Scientist: The starting design is a helical minibinder of 85 residues, and its target is an SMI1/KNR4 family protein from Polyangiaceae.

Target: MQATIDNPYGPTSRAEIAQFETRQKLSLPDEYKAFLLKYNGGMPTPNGFAIPGWHGQESSLGVFYGIHEHPDYSLDGACETYEERVPADLIPIGTDAFGNNVCMGWKGKRRGKVYFWDHEDELDEHGRFRQDYGNVYPLANSLTEFLNNLREWEDEECE

Starting binder: DEEDEMFRRIHRAFRRFLRRNRNVDFDDEEELEQFEEDFAEFLEDLREEFREEDGDDEEYFERQLRKFHRNFFFNEFRLRRFFRR

Predicted structure:
Amino acid sequence: MQATIDNPYGPTSRAEIAQFETRQKLSLPDEYKAFLLKYNGGMPTPNGFAIPGWHGQESSLGVFYGIHEHPDYSLDGACETYEERVPADLIPIGTDAFGNNVCMGWKGKRRGKVYFWDHEDELDEHGRFRQDYGNVYPLANSLTEFLNNLREWEDEECE
Amino acid sequence: DEEDEMFRRIHRAFRRFLRRNRNVDFDDEEELEQFEEDFAEFLEDLREEFREEDGDDEEYFERQLRKFHRNFFFNEFRLRRFFRR
Repeated sequence: MQATIDNPYGPTSRAEIAQFETRQKLSLPDEYKAFLLKYNGGMPTPNGFAIPGWHGQESSLGVFYGIHEHPDYSLDGACETYEERVPADLIPIGTDAFGNNVCMGWKGKRRGKVYFWDHEDELDEHGRFRQDYGNVYPLANSLTEFLNNLREWEDEECE
Repeated sequence: DEEDEMFRRIHRAFRRFLRRNRNVDFDDEEELEQFEEDFAEFLEDLREEFREEDGDDEEYFERQLRKFHRNFFFNEFRLRRFFRR
């Protein structure tokens, strides 16, 4: 079962995605490009997800980033905000309500896999942005798996 | 451990508040004002829930509450305005 996604900016195109890849000097996984073409980001419903190994155990996604011009919630804006903060083989693809990010591997052994990145634990003991993945937690082996695992997380919360 | 349990309780409380208020129309001035009043009341209720904590546990609670409050205010409030331009 896939979540519904509410996107206020509308669609993107293959040309715009290719331009993004050129700007950011990266090659997006085909599955993620298909997601961008179909939805171009937005707010999923349901939005809950488990985070095995993280002390908070779960969170809820606020928005998937998309190709558009919003300074914070466009994919370009998120890449700028999290440049060098997120490990180099990961790209931010969405945020929860508290500034933590869902990320995807875009190269190497993590390519296509989905991770949670804890922004409150982003600095090492020397005040430098972690590149040791100490604040990174596996969520899914593919974007489709992650989307299929989005869930309601409170029986009575909607009342 | 106890700190992790407290973190999860605070985190879930914030997420529950978000869910209960997901249909607030941020373009409606009266609904936005009511949301802001409800959020202030939510913070007071949360402080009351943890009133009996002391020492290191009280310090942890206050530290986490400040972090969640700051993160929630800047991210969720801005996010809702983003969708409702």

How does it sit?

Colleague: Binder helix 1 lies along target residues Trp54 to Ser59 and reaches target Trp153, with arginines pairing with nearby glutamates. Binder helices 1, 3 and 4 surround target Phe98, and helix 4 extends toward target Tyr73. All structures and binding outcomes here are computed, with nothing measured at the bench.

Scientist: What is the expected affinity change for the variant with p.Arg8Glu, p.Arg12Leu and p.Arg19His, all in helix 1?

Colleague: A large predicted decrease, so the starting design remains the running best. Arg8 hydrogen-bonded to the backbone of target His55, while Arg12 and Arg19 formed salt bridges with target Glu58 and Glu152. The variant has no reliable placement. Stripping positive charge opposite an acidic surface is a plausible cause, though the replacements can't be separated.

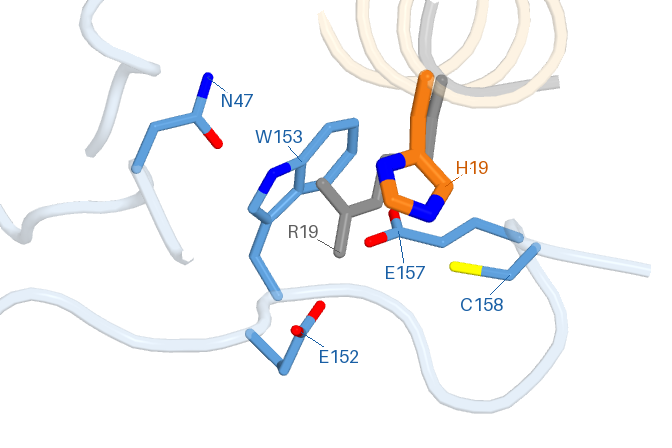
Binder p.Arg19His near target Glu152 and Trp153, with the variant laid onto the earlier pose, the old side chain gray, the new one orange and target residues blue. Each close-up shows one of several predicted models, with close polar atoms joined by dashes; the text goes by what most predictions agree on, which may be fewer bonds.

Scientist: Predict the consequence of p.Arg19Gln, p.Phe74Leu and p.Arg78Ala for target engagement.

Colleague: Probably no change, and they aren't kept. Gln19 trades contacts with target Glu152 and Trp153 for one with target Glu156. Loop residue 74 and helix 4 residue 78 at most graze the target, before or after. Arg19's salt bridge looks dispensable, although new contacts, such as binder Glu76 with target Ala97, may compensate.

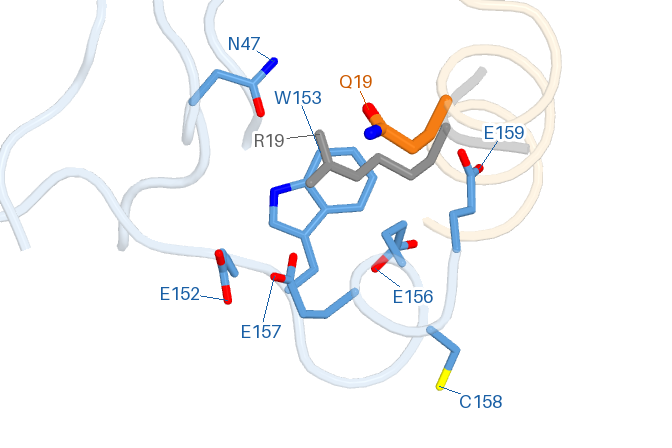
Binder p.Arg19Gln near target Glu152, Trp153 and Glu156.

Scientist: Any binding penalty from p.Arg8Ser alone?

Colleague: Yes, a predicted penalty. Arg8 lay against target Gly56 and Gln57 while bonding to the His55 backbone. Serine only brushes that loop, presumably because it is too short.

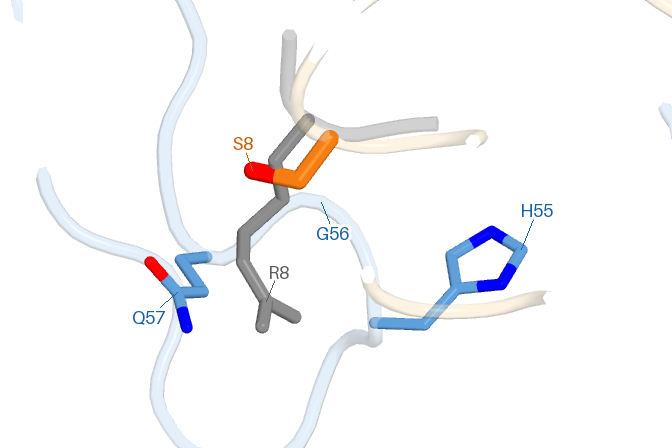
Binder p.Arg8Ser beside target His55, Gly56 and Gln57.

Scientist: True or false: the variant with p.Asp4Thr, p.Arg70Glu and p.Phe82Tyr binds less tightly than the running best.

Colleague: False; predicted binding is roughly equal, so the running best stands. Thr4, early in helix 1, settles against target His55, which aspartate only skimmed. Tyr82, in the tail, reaches target His70, where phenylalanine had no lasting contact. Glu70 in helix 3 loses a faint touch with target Glu120. These seem to be peripheral adjustments.

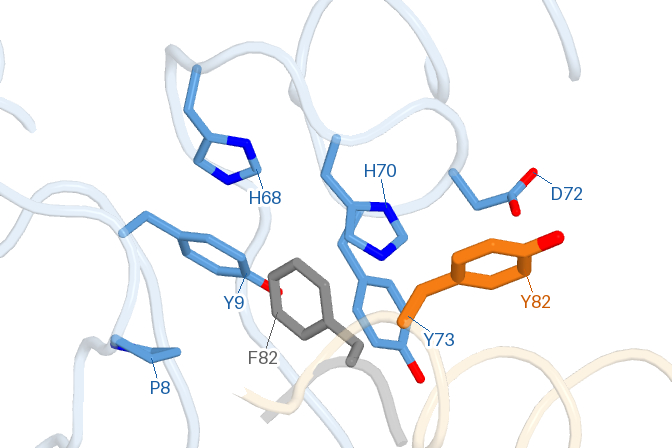
Binder p.Phe82Tyr near target Tyr9, His70 and Tyr73.

Scientist: Following p.Arg16Asp in helix 1, how does the binder compare with the running best?

Colleague: It is predicted to bind worse. A salt bridge with target Glu154 gives way to a negative charge near target Asp155. Repulsion may unsettle this stretch, since binder Arg15 also loses its packing against target Glu58 and Ser59.

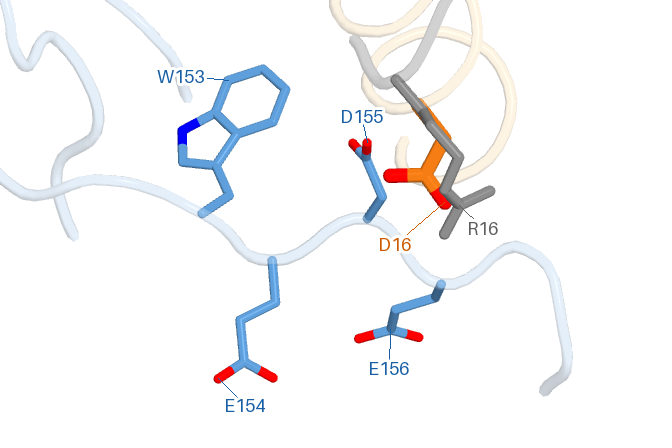
Binder p.Arg16Asp near target Glu154 and Asp155.

Scientist: What affinity change is expected from p.Arg19Phe, p.Asn75Gln and p.Phe82Ile?

Colleague: None to speak of in the prediction, so they aren't kept. Phe19 stays against target Trp153 without the salt bridge. In helix 4, Asn75 touched target Ala97 and Phe98; the longer glutamine adds hydrogen bonds to target Tyr73, Thr95 and the Asp96 backbone. Ile82 meets target Tyr9, His70 and Tyr73. Extra contacts need not improve a design.

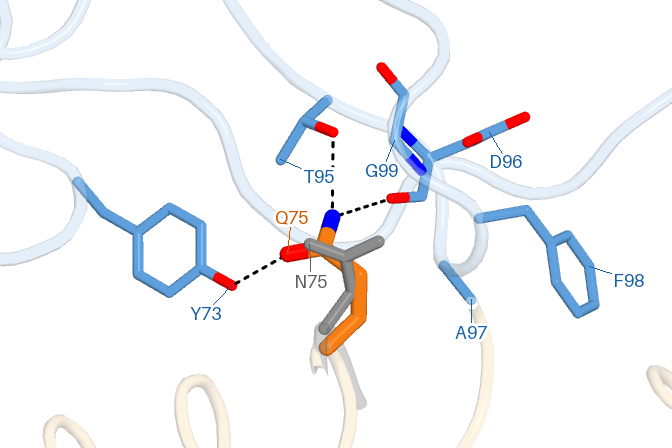
Binder p.Asn75Gln among target Tyr73, Thr95, Asp96, Ala97 and Phe98.

Scientist: What would p.Arg15Val do to target engagement?

Colleague: Probably weaken it. From helix 1, Arg15 touched target Ser59, Phe98 and Trp153 and formed a salt bridge with target Glu58. Valine retains only the aromatic contacts, which suggests that length and charge matter here. Valine is also a poorer helix former.

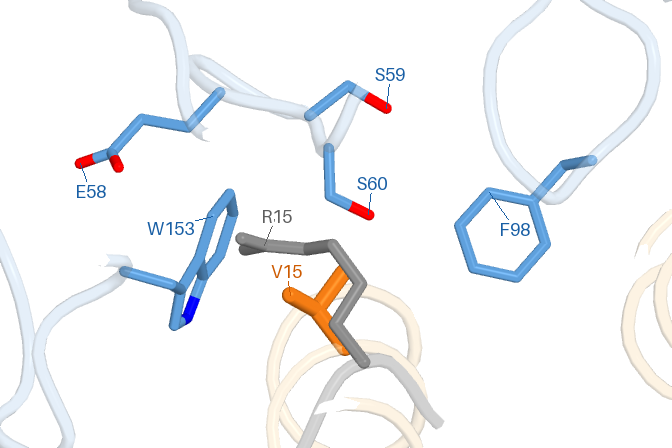
Binder p.Arg15Val among target Glu58, Ser59, Phe98 and Trp153.

Scientist: Is there a binding penalty from p.Phe7Asn, p.Phe14Ile and p.Phe68Ile?

Colleague: Yes, a large predicted one. Phe7 covered target Trp54, His55 and Gly56, while Phe14 in helix 1 and Phe68 in helix 3 pressed against target Phe98. The variant finds no convincing docked position. Losing those broad rings together probably removes too much nonpolar contact.

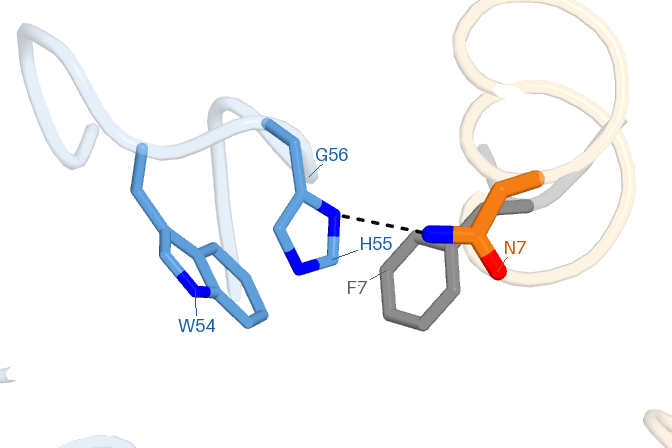
Binder p.Phe7Asn beside target Trp54, His55 and Gly56.

Scientist: True or false: combining p.Phe7Leu, p.Arg12Tyr and p.Asn71Lys loosens binding relative to the running best.

Colleague: True, and by a wide predicted margin. The replacements remove the ring beside target Trp54, a charged partner for target Glu58, and the helix 3 amide that hydrogen-bonded to target His119 and Glu120. The resulting arrangement is too uncertain to read, and any of them could be responsible.

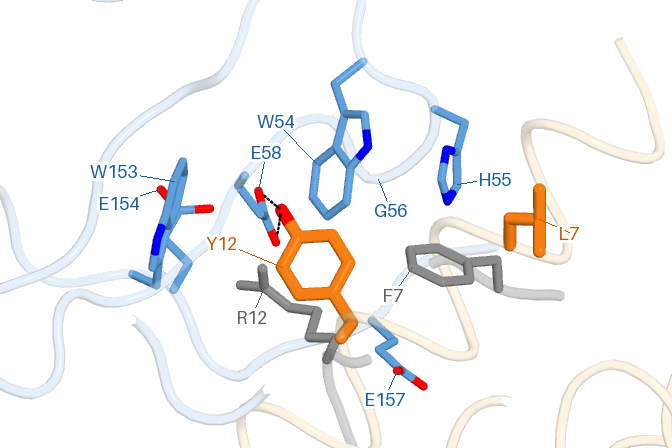
Binder p.Arg12Tyr and p.Phe7Leu near target Trp54, His55, Glu58 and Trp153.

Scientist: How does binding compare with the running best after p.Arg8Lys?

Colleague: It is predicted to be worse. Lysine keeps the charge and touches target Gln57, but loses target Gly56 and the bond to the His55 backbone. Serine lost that bond too, so the position seems to need the reach and hydrogen bonding of arginine's guanidinium group.

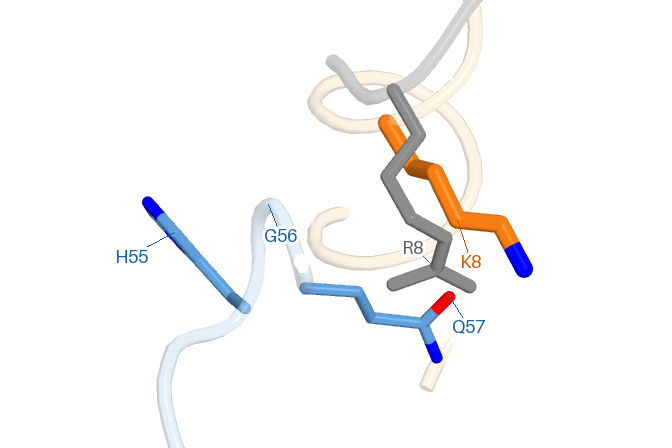
Binder p.Arg8Lys beside target His55, Gly56 and Gln57.

Scientist: What is the expected affinity change with p.His11Ser, p.Phe68Met and p.Phe82Tyr?

Colleague: A large predicted decrease. His11 in helix 1 fitted among target Trp54, Ser59 and Phe98, whereas serine scarcely reaches Phe98. Met68 still touches that ring, and Tyr82 meets target Pro8, Tyr9 and His70. Since Tyr82 was tolerated earlier, I suspect the gap at position 11, though Met68 may contribute.

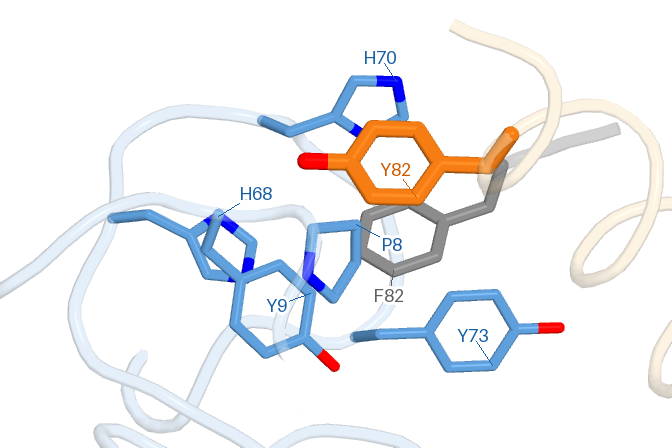
Binder p.Phe82Tyr near target Pro8, Tyr9 and His70.

Scientist: Predict how p.Phe14Asn affects engagement.

Colleague: Probably much weaker engagement. Asparagine still touches target Phe98, but a small polar amide is likely a poor substitute for a ring against a ring. Binder His11 also loses target Ser59, and binder Asn71 its bond to target His119, suggesting that Phe14 supports the surrounding interface.

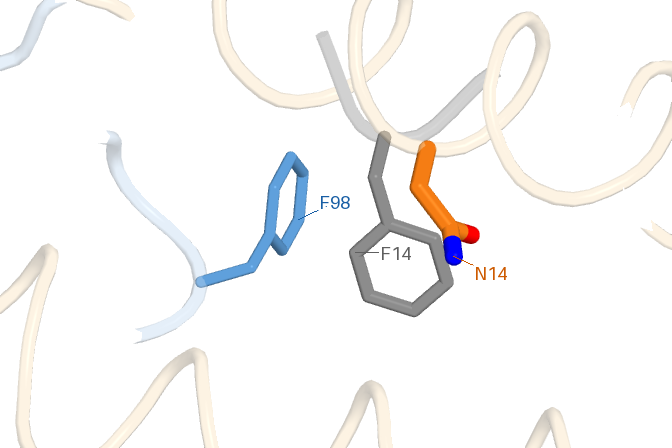
Binder p.Phe14Asn beside target Phe98.

Scientist: Any binding penalty from p.Arg19Gln, p.Leu65Lys and p.Asn71Asp?

Colleague: Yes, a penalty is predicted. Gln19 loses its hold on the target. Asp71 keeps target Phe98 and His119, but puts negative charge beside target Glu120 where there was a hydrogen bond. Residue 65 in helix 3 has no lasting target contact either way, so lysine there might act through the binder's fold. The cause isn't isolated.

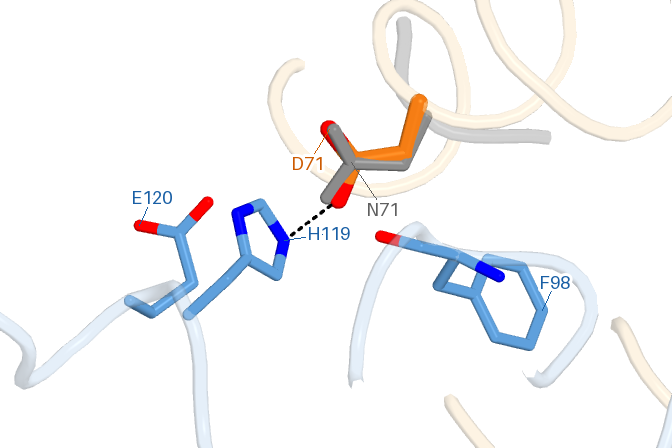
Binder p.Asn71Asp near target Phe98, His119 and Glu120.

Scientist: True or false: the p.Phe83Gln variant binds less tightly than the running best.

Colleague: False; it is predicted to bind more tightly and becomes the running best. Phe83, in the tail, had no stable target contact, while glutamine rests against target Met43. Binder Phe82 gains a backbone hydrogen bond to target Tyr9, and binder Arg19 touches target Glu154. A more flexible, polar side chain may let the tail settle.

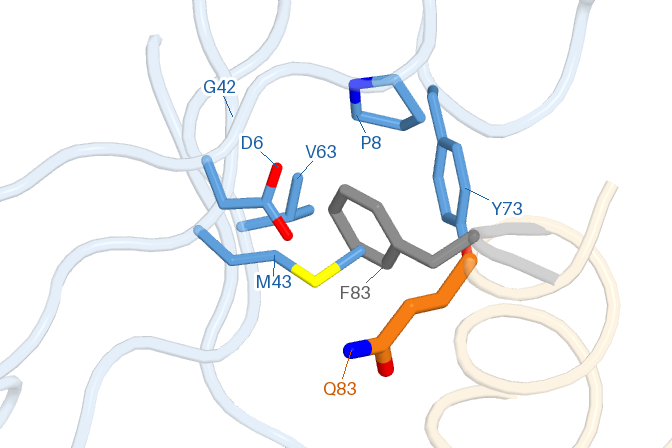
Binder p.Phe83Gln near target Pro8, Met43 and Tyr73.

Scientist: After adding p.Lys67Arg, p.Phe72Met and p.Asn75Tyr, how does binding compare with that running best?

Colleague: It is predicted to be better, and all three carry forward. In helix 3, Lys67 only grazed target Glu120, whereas arginine forms a salt bridge with it. Loop residue Met72 sits against target Phe98, which Phe72 merely skimmed. Tyr75 gives up a hydrogen bond to the target Phe98 backbone but keeps Ala97 and spreads across target Met43, Gly62 and Tyr73. Binder Leu79 loses target Val63. Better charge pairing and fuller packing could both help, but no replacement can be credited alone.

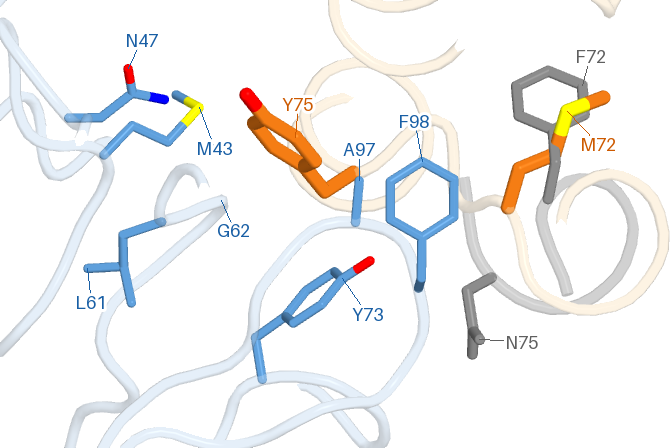
Binder p.Asn75Tyr and p.Phe72Met near target Met43, Gly62, Tyr73 and Phe98, with the old binder laid onto the new pose.

Scientist: What is the expected affinity change on adding p.Gln64Thr, p.Asn71Asp and p.Phe82Tyr?

Colleague: None to speak of is predicted, so they aren't kept. Residue 64 in helix 3 stays clear of the target. Tyr82 exchanges target Glu69 and Pro71 for neighbors including Pro8, Met43 and Val63, and bonds to the target Gly42 backbone. Asp71 again sits near target Glu120. Tail gains or binder Arg67 may offset that repulsion, or it may simply cost little.

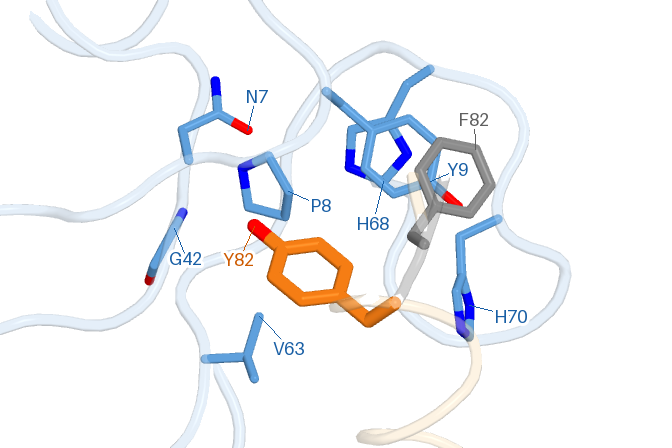
Binder p.Phe82Tyr near target Pro8, Tyr9, Gly42 and His70, with the old binder laid onto the new pose.

Scientist: Which design comes out best overall?

Colleague: The one carrying p.Lys67Arg, p.Phe72Met, p.Asn75Tyr and p.Phe83Gln. It is predicted to bind far better than the starting design, with a confidently modelled interface.

Final binder: DEEDEMFRRIHRAFRRFLRRNRNVDFDDEEELEQFEEDFAEFLEDLREEFREEDGDDEEYFERQLRRFHRNMFFYEFRLRRFQRR

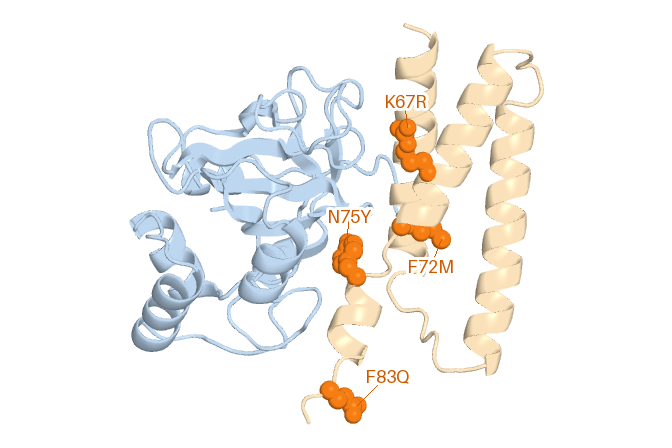
The whole final complex, with the target pale blue, the binder pale orange and side chains that differ from the start as orange spheres.

Scientist: So what does this target want from a binder?

Colleague: The predictions favor a largely nonpolar enclosure for target Phe98, built from binder Phe14 together with His11, Leu18, Phe68 and Met72. They favor arginine at binder position 8 for the target His55 backbone, and at 15 and 16 toward the acidic surface. Binder Phe7, Arg12 and Asn71 look worth keeping, though they changed only in combinations. The best design also has Arg67 facing target Glu120, an aromatic Tyr75 against target Met43 and Tyr73, and a polar Gln83 in the tail. Binder positions 19 and 82 appear tolerant.

The predictions argue against small polar residues around target Phe98, shortening binder Arg8 or Arg15, even to lysine at position 8, and placing negative charge near target Glu154 and Asp155.